Nanobody design against a Micromonospora DUF2087 protein

The target is a DUF2087 domain-containing protein from an unclassified Micromonospora, and the sequence used may be just one domain of it.

Target sequence: MTRYLAADPIVNYHGTLTAWHGMFRVTNNYGTRLALRDPWGNRITCRAGSATVVDMPRLTESRAEVLLLLWNRTVGRVPDTRTRNWLLDQKLIEAVEDRDGFYRLTRLGVMAMDSVYRWHR

Starting nanobody: QVQLQESGGGVVGPGGSLRLACAFSGRTFNRYTMAWFRQTPGEERDFVAAISWSDGTPSYGDFVEGRFTITRDNAKNTVNLQMNFLKPEDTADYYCAAVIRIGSYMRKQYWGQGTQVTVSS

Structure prediction before any mutation:
């Protein structure tokens, strides 16, 4: 039986405030208005229509722990082959050029990590 | 490195005006989109206004309804928010924010300490 972690929605903000374009975790949904944060401390409130839900892969505990490790270390090894291949296939991690056997999070990987850990700062 | 200092808050009657200022300390002010947010107790910081680094285009939250004007002065490293026709609902802590995009995937957003605006009936 596969256990998936609970995750907050991730959206792509595409409204008129171009400096904030990109992915955020939804911290509050007021219906017509959303409050959004990312793990780097960026925040915005916006009309719900200015954001589109991102289809995020669901994470087991082991998958999430690898993402958190890479968030904390910037780059690292992923020894478990099954987990590594799944994360690569889902495009949540990528190989580090010039460092054989080392990986880092993609932007999507950072947001997947944040969706379950809710990194507020 | 980047520091933001708000000023100009205070107490005013309904229909009154206030002018908030934000002084930016740091390098490359002209690369930052500058913004104002406001917050009441128990709520997230709500977007008020922004002014683009690239062309100076302003944007406003819907509740502003034409009553506020954001301006910037790149020579003085300042941003102002002229607030007219103030309502009791505008009572909040007002925060200056600066956001810069770093590379293709990153934003960094800095906050001031806030200035209180109270519109008393």
């Amino acid at each position: 039986m596969t256990r998936y972690l609970a995750a907050d929605p991730i959206v792509n903000y595409h409204g008129t405030l171009t400096a904030w374009h990109g992915m955020f975790r939804v911290t509050n949904n007021y219906g017509t208005r959303l409050a959004l944060r990312d793990p780097w401390g960026n925040r915005i409130t916006c009309r719900a229509g200015s954001a589109t839900v991102v289809d995020m892969p669901r994470l087991t505990e082991s998958r999430a722990e690898v993402l958190l490790l890479l968030w904390n270390r910037t780059v690292g090894r992923v020894p478990d082959t099954r987990t590594r291949n799944w994360l690569l296939d889902q495009k949540l991690i990528e190989a580090v050029e010039d460092r054989d056997g080392f990986y880092r999070l993609t932007r999507l990987g950072v947001m997947a990590m944040d969706s379950v850990y809710r990194w507020h700062r | 490195q980047v520091q933001l200092q708000e000023s100009g808050g205070g107490v005013v009657g309904p229909g009154g005006s206030l002018r908030l200022a934000c002084a930016f300390s740091g390098r490359t002010f002209n690369r930052y989109t500058m913004a104002w947010f406001r917050q009441t107790p128990g709520e997230e910081r709500d977007f008020v206004a922004a002014i683009s680094w690239s062309d100076g285009t302003p944007s406003y939250g819907d509740f502003v309804e034409g009553r506020f004007t954001i301006t910037r002065d790149n020579a003085k490293n300042t941003v102002n928010l002229q607030m007219n026709f103030l309502k009791p609902e505008d009572t909040a802590d007002y925060y200056c924010a600066a956001v810069i995009r770093i590379g293709s995937y990153m934003r960094k957003q800095y906050w001031g300490q806030g200035t209180q605006v109270t519109v008393s009936s």

The site spans the target's Thr16 to His21, strand residues including Asp38 and Asn42 to Thr45, the Trp40 loop and a helix bearing Arg107. Numbering is sequential along each chain, without an antibody scheme.

All structures and binding effects here are computed, and none has been tested experimentally. Each step mutates the reference, meaning the best design so far, and its mutations are kept only if it becomes the new reference.

Step 1. Predicted verdict on Gln109→Asn in the binder: much worse binding. In CDR3, Gln109 packs against the target's Trp20 and Asn42 and hydrogen-bonds to Trp20 and the Arg43 backbone. Asparagine keeps the amide but is one carbon shorter, so it probably falls short of these partners. No reliable complex emerges.

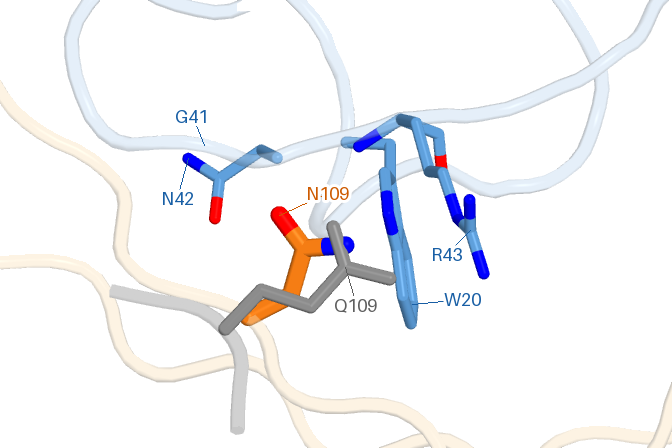
Gln109→Asn near the target's Trp20, Asn42 and Arg43, with the old side chain gray, the new one orange and target residues blue. Each close-up shows one of several predicted models, with close polar atoms joined by dashes; the description keeps to bonds found in a majority of the models.

Step 2. The model says Val99→Ala/Arg101→Tyr/Tyr105→Phe/Arg107→Lys greatly weakens the interface. The binder's Val99 rests on the target's Trp20, and Arg101 hydrogen-bonds to the backbone of Ala19 and His21. The binder's Arg107 packs on Trp20, Phe24 and Asn42 and forms a salt bridge with Asp38. The variant has no dependable pose, and no single CDR3 mutation can be blamed.

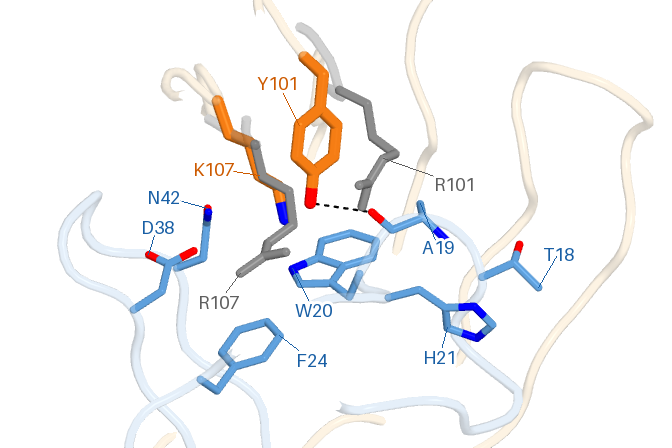
Arg107→Lys and Arg101→Tyr beside the target's Ala19, Trp20, His21 and Asp38.

Step 3. If the binder takes on Ala35→Val/Tyr105→Arg/Arg107→Lys/Gln109→Glu, its engagement is expected to be severely impaired. Valine adds bulk where CDR1 meets the target's Trp20, lysine has fewer hydrogen-bond donors than arginine, and glutamate cannot donate as Gln109 does. Any of these might explain the uncertain placement.

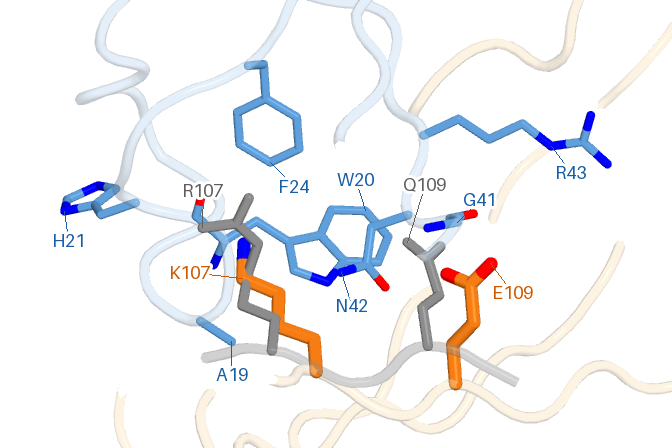
Arg107→Lys and Gln109→Glu with the target's Trp20, Phe24, Asn42 and Arg43.

Step 4. With Val99→Ala, the binder is predicted to bind far less avidly. Alanine lacks the methyl branches that valine offers the target's Trp20, and the model no longer settles on a pose. This small hydrophobic contact appears important, and its loss could have been enough to undo step 2.

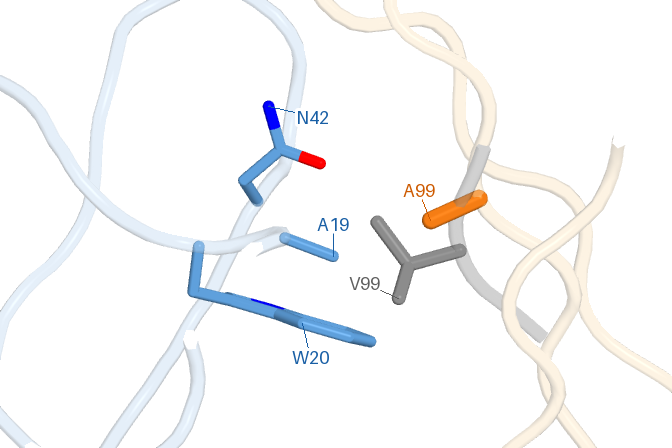
Val99→Ala next to the target's Ala19, Trp20 and Asn42.

Step 5. The Gln109→Ser variant's modelled engagement fades sharply, with no trustworthy pose left. Serine is polar but too short to reproduce glutamine's packing on the target's Trp20 and Asn42. As with asparagine, the inference is that this position needs reach.

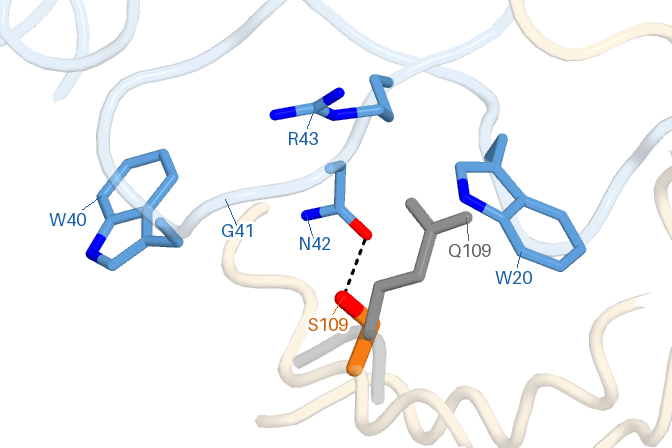
Gln109→Ser near the target's Trp20, Asn42 and Arg43.

Step 6. Predicted binding after Ser59→Arg improves. In CDR2, serine only grazes the target's Leu17, whereas arginine packs against it. No salt bridge appears, so the benefit probably comes from the long aliphatic stem covering the leucine. This variant becomes the reference.

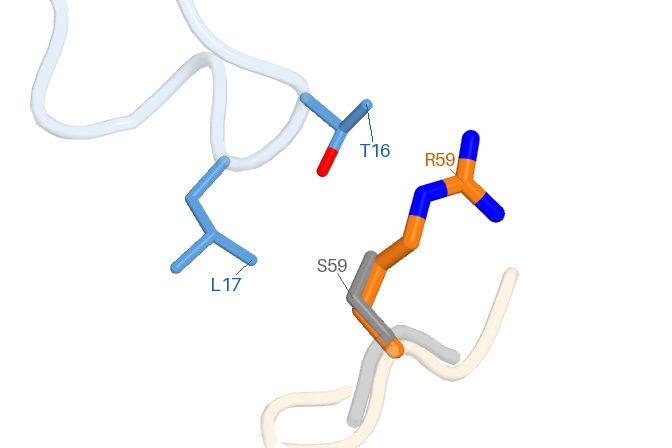
Ser59→Arg beside the target's Thr16 and Leu17.

Step 7. Computed verdict on Ala35→Ser/Arg107→Tyr: much worse binding, with the binder's position unresolved. Serine brings a hydroxyl to a nonpolar contact with the target's Trp20. Tyrosine gives up the Asp38 salt bridge and sets a rigid ring where a flexible chain lay. Their effects cannot be separated.

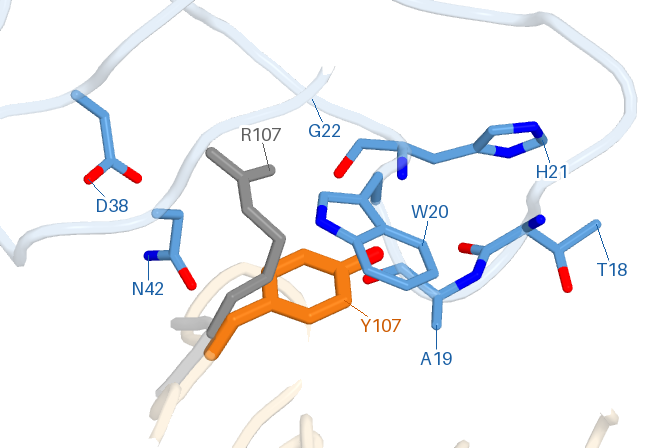
Arg107→Tyr overlaid on the reference pose, near the target's Trp20, Asp38 and Asn42.

Step 8. The model says Tyr105→Trp weakens the interface. The larger ring keeps packing on the target's Arg107 and adds Trp40 and Thr106, but the backbone hydrogen bond to Arg107 goes. Elsewhere, the binder's Trp111 gains a bond to the Gly41 backbone, while Arg101 loses its packing on Ala19 and Gln109 its backbone bond to Asn42. The extra bulk may shift CDR3 at a net cost.

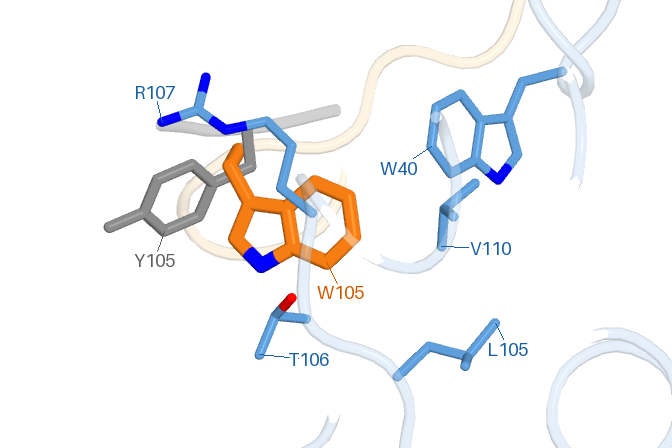
Tyr105→Trp among the target's Trp40, Thr106 and Arg107.

Step 9. If the binder takes on Arg59→Tyr/Arg101→Lys/Arg107→Asn/Gln109→Glu, engagement is expected to be badly impaired. These mutations alter the Leu17 contact and the side chains that hydrogen-bond to the target backbone from Ala19 to Met23 and at Arg43. No credible complex remains to show which matters most.

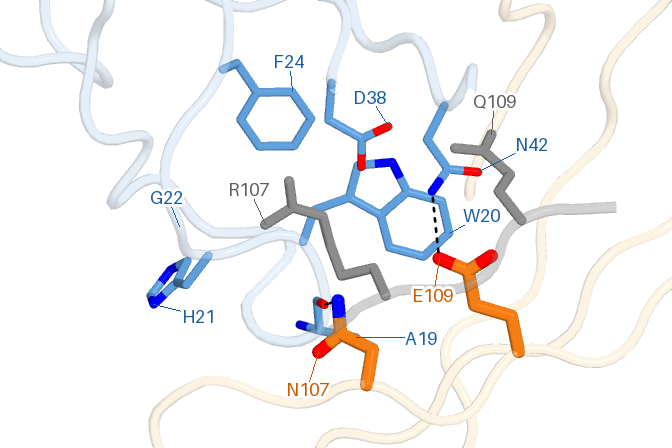
Arg107→Asn and Gln109→Glu near the target's Trp20, Phe24, Asp38 and Asn42.

Step 10. With Ile100→Tyr/Arg107→Tyr, the binder is expected to bind much less avidly, and its docking is uncertain. The binder's Ile100 has no steady target contact. Tyrosine at 107, shared with step 7, is therefore the likelier culprit, perhaps fitting poorly between the target's Trp20 and Asn42, though it is never tested alone.

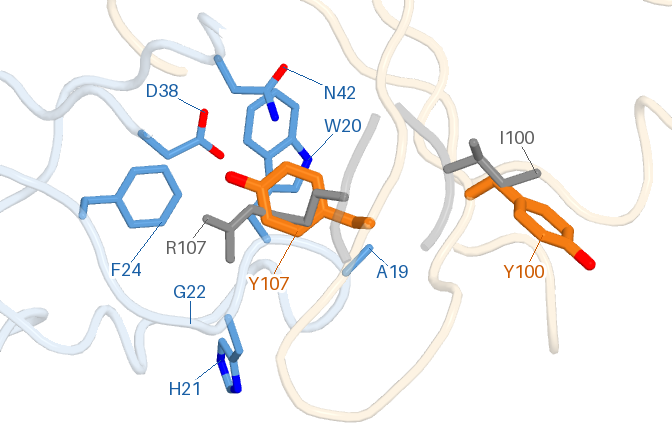
Arg107→Tyr and Ile100→Tyr with the target's Trp20, Phe24 and Asn42.

Step 11. The Ser52→Gln/Arg59→Asp/Tyr105→Trp/Arg107→Leu variant's modelled engagement intensifies. In CDR2, Gln52 makes hydrogen bonds that serine did not, to the target's Thr18 and the Thr16 backbone. Asp59 bonds to Thr16 and still packs on Leu17, while Trp105 lies against the target's Trp40 and Arg107. Leu107 keeps the Trp20 packing and Asn42 contacts but gives up Phe24, the Asp38 salt bridge and the bonds to the His21 and Met23 backbone. The binder's Gln109 also loses its hydrogen bond to Trp20. The CDR2 gains may outweigh these losses, but no mutation can take sole credit, and Trp105 alone was unfavorable. All four pass into the new reference.

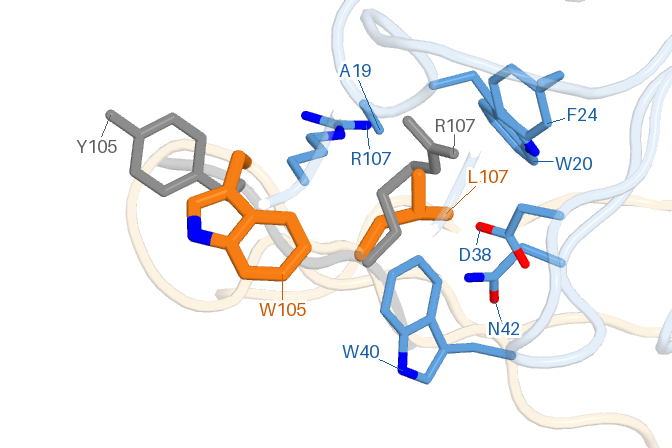
Arg107→Leu and Tyr105→Trp beside the target's Trp20, Trp40, Asn42 and Arg107.

Step 12. Predicted binding after Arg101→Leu deteriorates steeply, leaving no convincing pose. Leucine could still pack on the target's Ala19, but its side chain cannot hydrogen-bond to the backbone of Ala19 and His21. Those bonds probably help anchor CDR3.

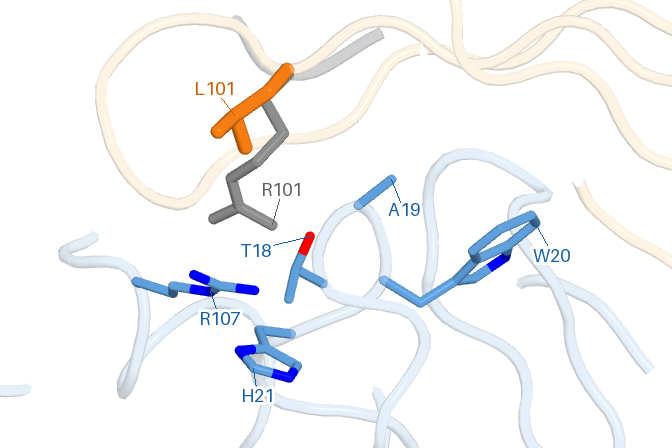
Arg101→Leu overlaid on the reference pose, near the target's Ala19, Trp20 and His21.

Step 13. Modelled verdict on Val99→Asn/Leu107→Gln: much worse binding. Both mutations replace hydrocarbon touching the target's Trp20 with a polar amide. Burying amides without suitable partners is costly, which may be why the binder cannot be placed reliably.

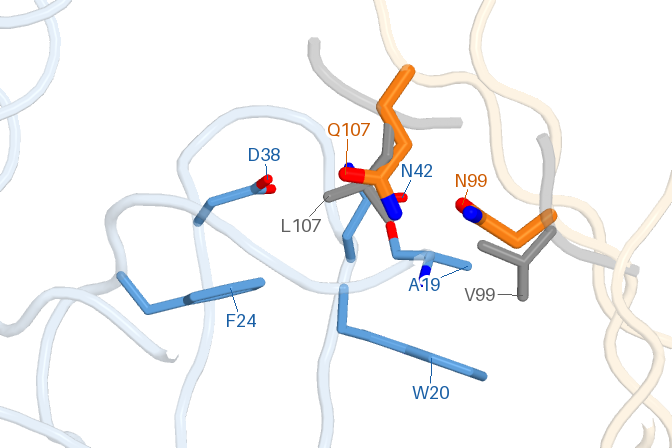
Leu107→Gln and Val99→Asn overlaid on the reference pose, around the target's Trp20 and Asn42.

Step 14. The model says Leu107→Ala greatly weakens the interface, and it finds no firm pose. Alanine could still make the backbone bond to the target's Asn42, so lost side-chain packing on Trp20 and Asn42 is the likely cause. Arginine and leucine both supply that bulk.

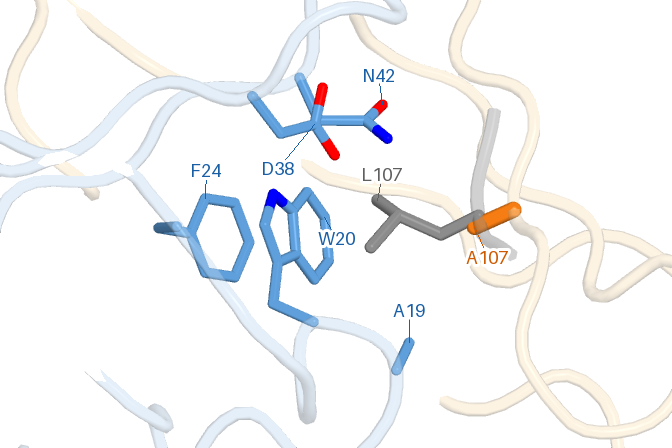
Leu107→Ala near the target's Trp20, Phe24 and Asn42.

Step 15. If the binder takes on Ala50→Val/Arg101→Glu, engagement is expected to be heavily impaired. Ala50 in CDR2 only brushes the target's Leu17 and Trp20, and valine may crowd them. Glutamate cannot donate arginine's hydrogen bonds to the target backbone. The pose is doubtful, consistent with step 12, although valine may contribute.

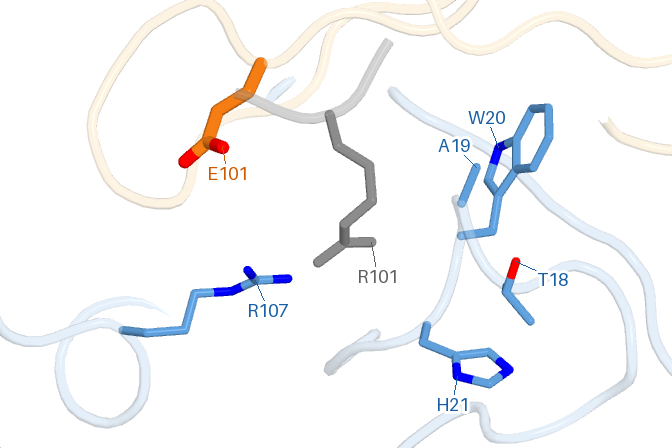
Arg101→Glu beside the target's Ala19, Trp20 and His21.

Step 16. With Gly103→Ser/Ser104→His, the binder is predicted to bind more avidly. The binder's Ser104 had only a glancing contact with the target's Arg107, and neither new residue touches the target steadily. The contacts do not explain the gain, though replacing glycine might stiffen CDR3. Both mutations join the reference.

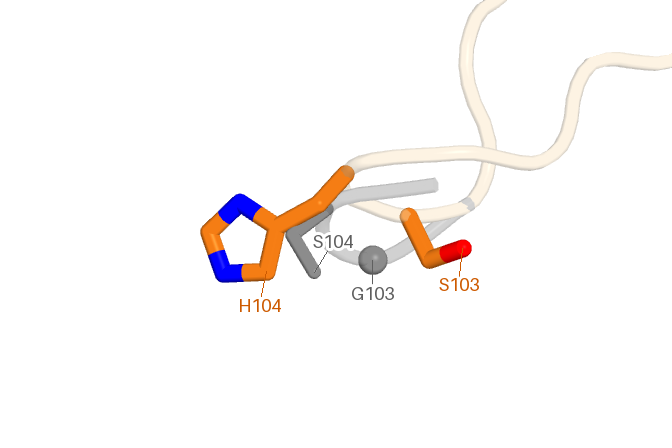
Ser104→His and Gly103→Ser, with no target residue close enough to draw.

Step 17. The Val99→Ile/Arg101→Tyr/Trp105→Tyr/Leu107→Val variant's modelled engagement fades drastically, and no clear pose survives. The swaps at 99 and 107 stay hydrophobic but reshape the packing on the target's Trp20, while 105 presents a smaller ring to its Arg107. Losing the binder's Arg101 could suffice, so the milder mutations cannot be judged.

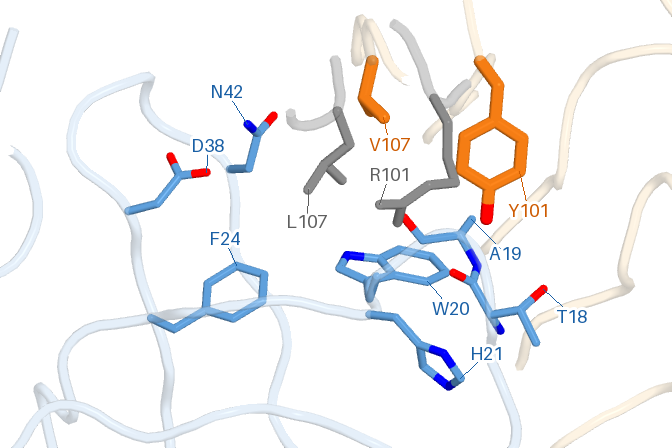
Arg101→Tyr and Leu107→Val overlaid on the reference pose, near the target's Ala19, Trp20 and Asn42.

Step 18. Predicted binding after Thr33→Ser/Asp59→Glu/Arg101→Asn/Leu107→Pro deteriorates severely. Serine trims CDR1's packing on the target's Ala19 and Trp20. Glutamate lengthens a side chain that now also forms a salt bridge with Arg47, asparagine lacks arginine's reach, and proline constrains the backbone that bonds to Asn42. The complex is too uncertain to apportion blame.

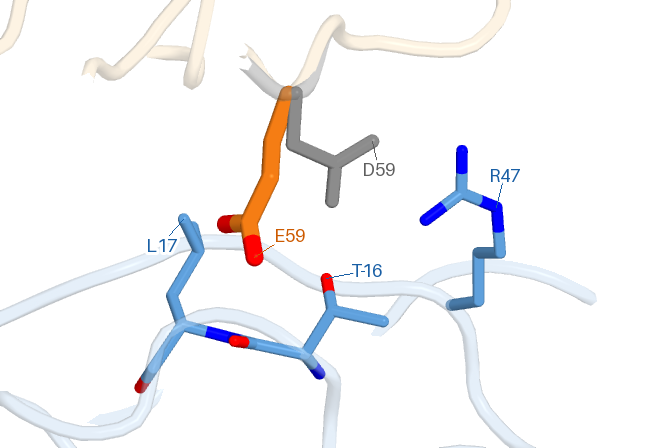
Asp59→Glu overlaid on the reference pose, beside the target's Thr16, Leu17 and Arg47.

The best design overall comes from step 16 and differs from the start by Ser52→Gln/Ser59→Asp/Gly103→Ser/Ser104→His/Tyr105→Trp/Arg107→Leu. It is predicted to bind far better than the starting nanobody, with moderate confidence in the modelled interface.

Final sequence: QVQLQESGGGVVGPGGSLRLACAFSGRTFNRYTMAWFRQTPGEERDFVAAIQWSDGTPDYGDFVEGRFTITRDNAKNTVNLQMNFLKPEDTADYYCAAVIRISHWMLKQYWGQGTQVTVSS

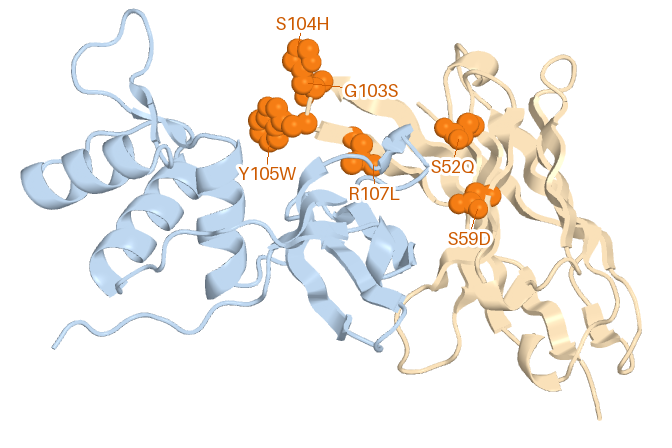
The final complex, with the target pale blue, the binder pale orange and side chains that differ from the start as orange spheres.

The predictions favor a binder that surrounds the target's Trp20 with substantial side chains: valine at 99, leucine or arginine at 107, and full-length glutamine at 109, the last two also meeting Asn42. They favor arginine at 101 as a long hydrogen-bond donor to the backbone of Ala19 and His21. At 59, both arginine and aspartate cover Leu17, and the best design pairs aspartate with Gln52 for hydrogen bonds to Thr16 and Thr18.

The framework is never varied, but in the model its Phe37 and Phe47 pack on the target's Ile44, and its Glu44, Asp46 and Asp62 pair with the target's Arg37, Arg33 and Arg47, respectively.

The predictions argue against shortening binder positions 99, 107 or 109, replacing Arg101, or adding Trp105 by itself. The favorable steps instead involve CDR2 and the middle of CDR3, and all preserve the packing around the target's Trp20.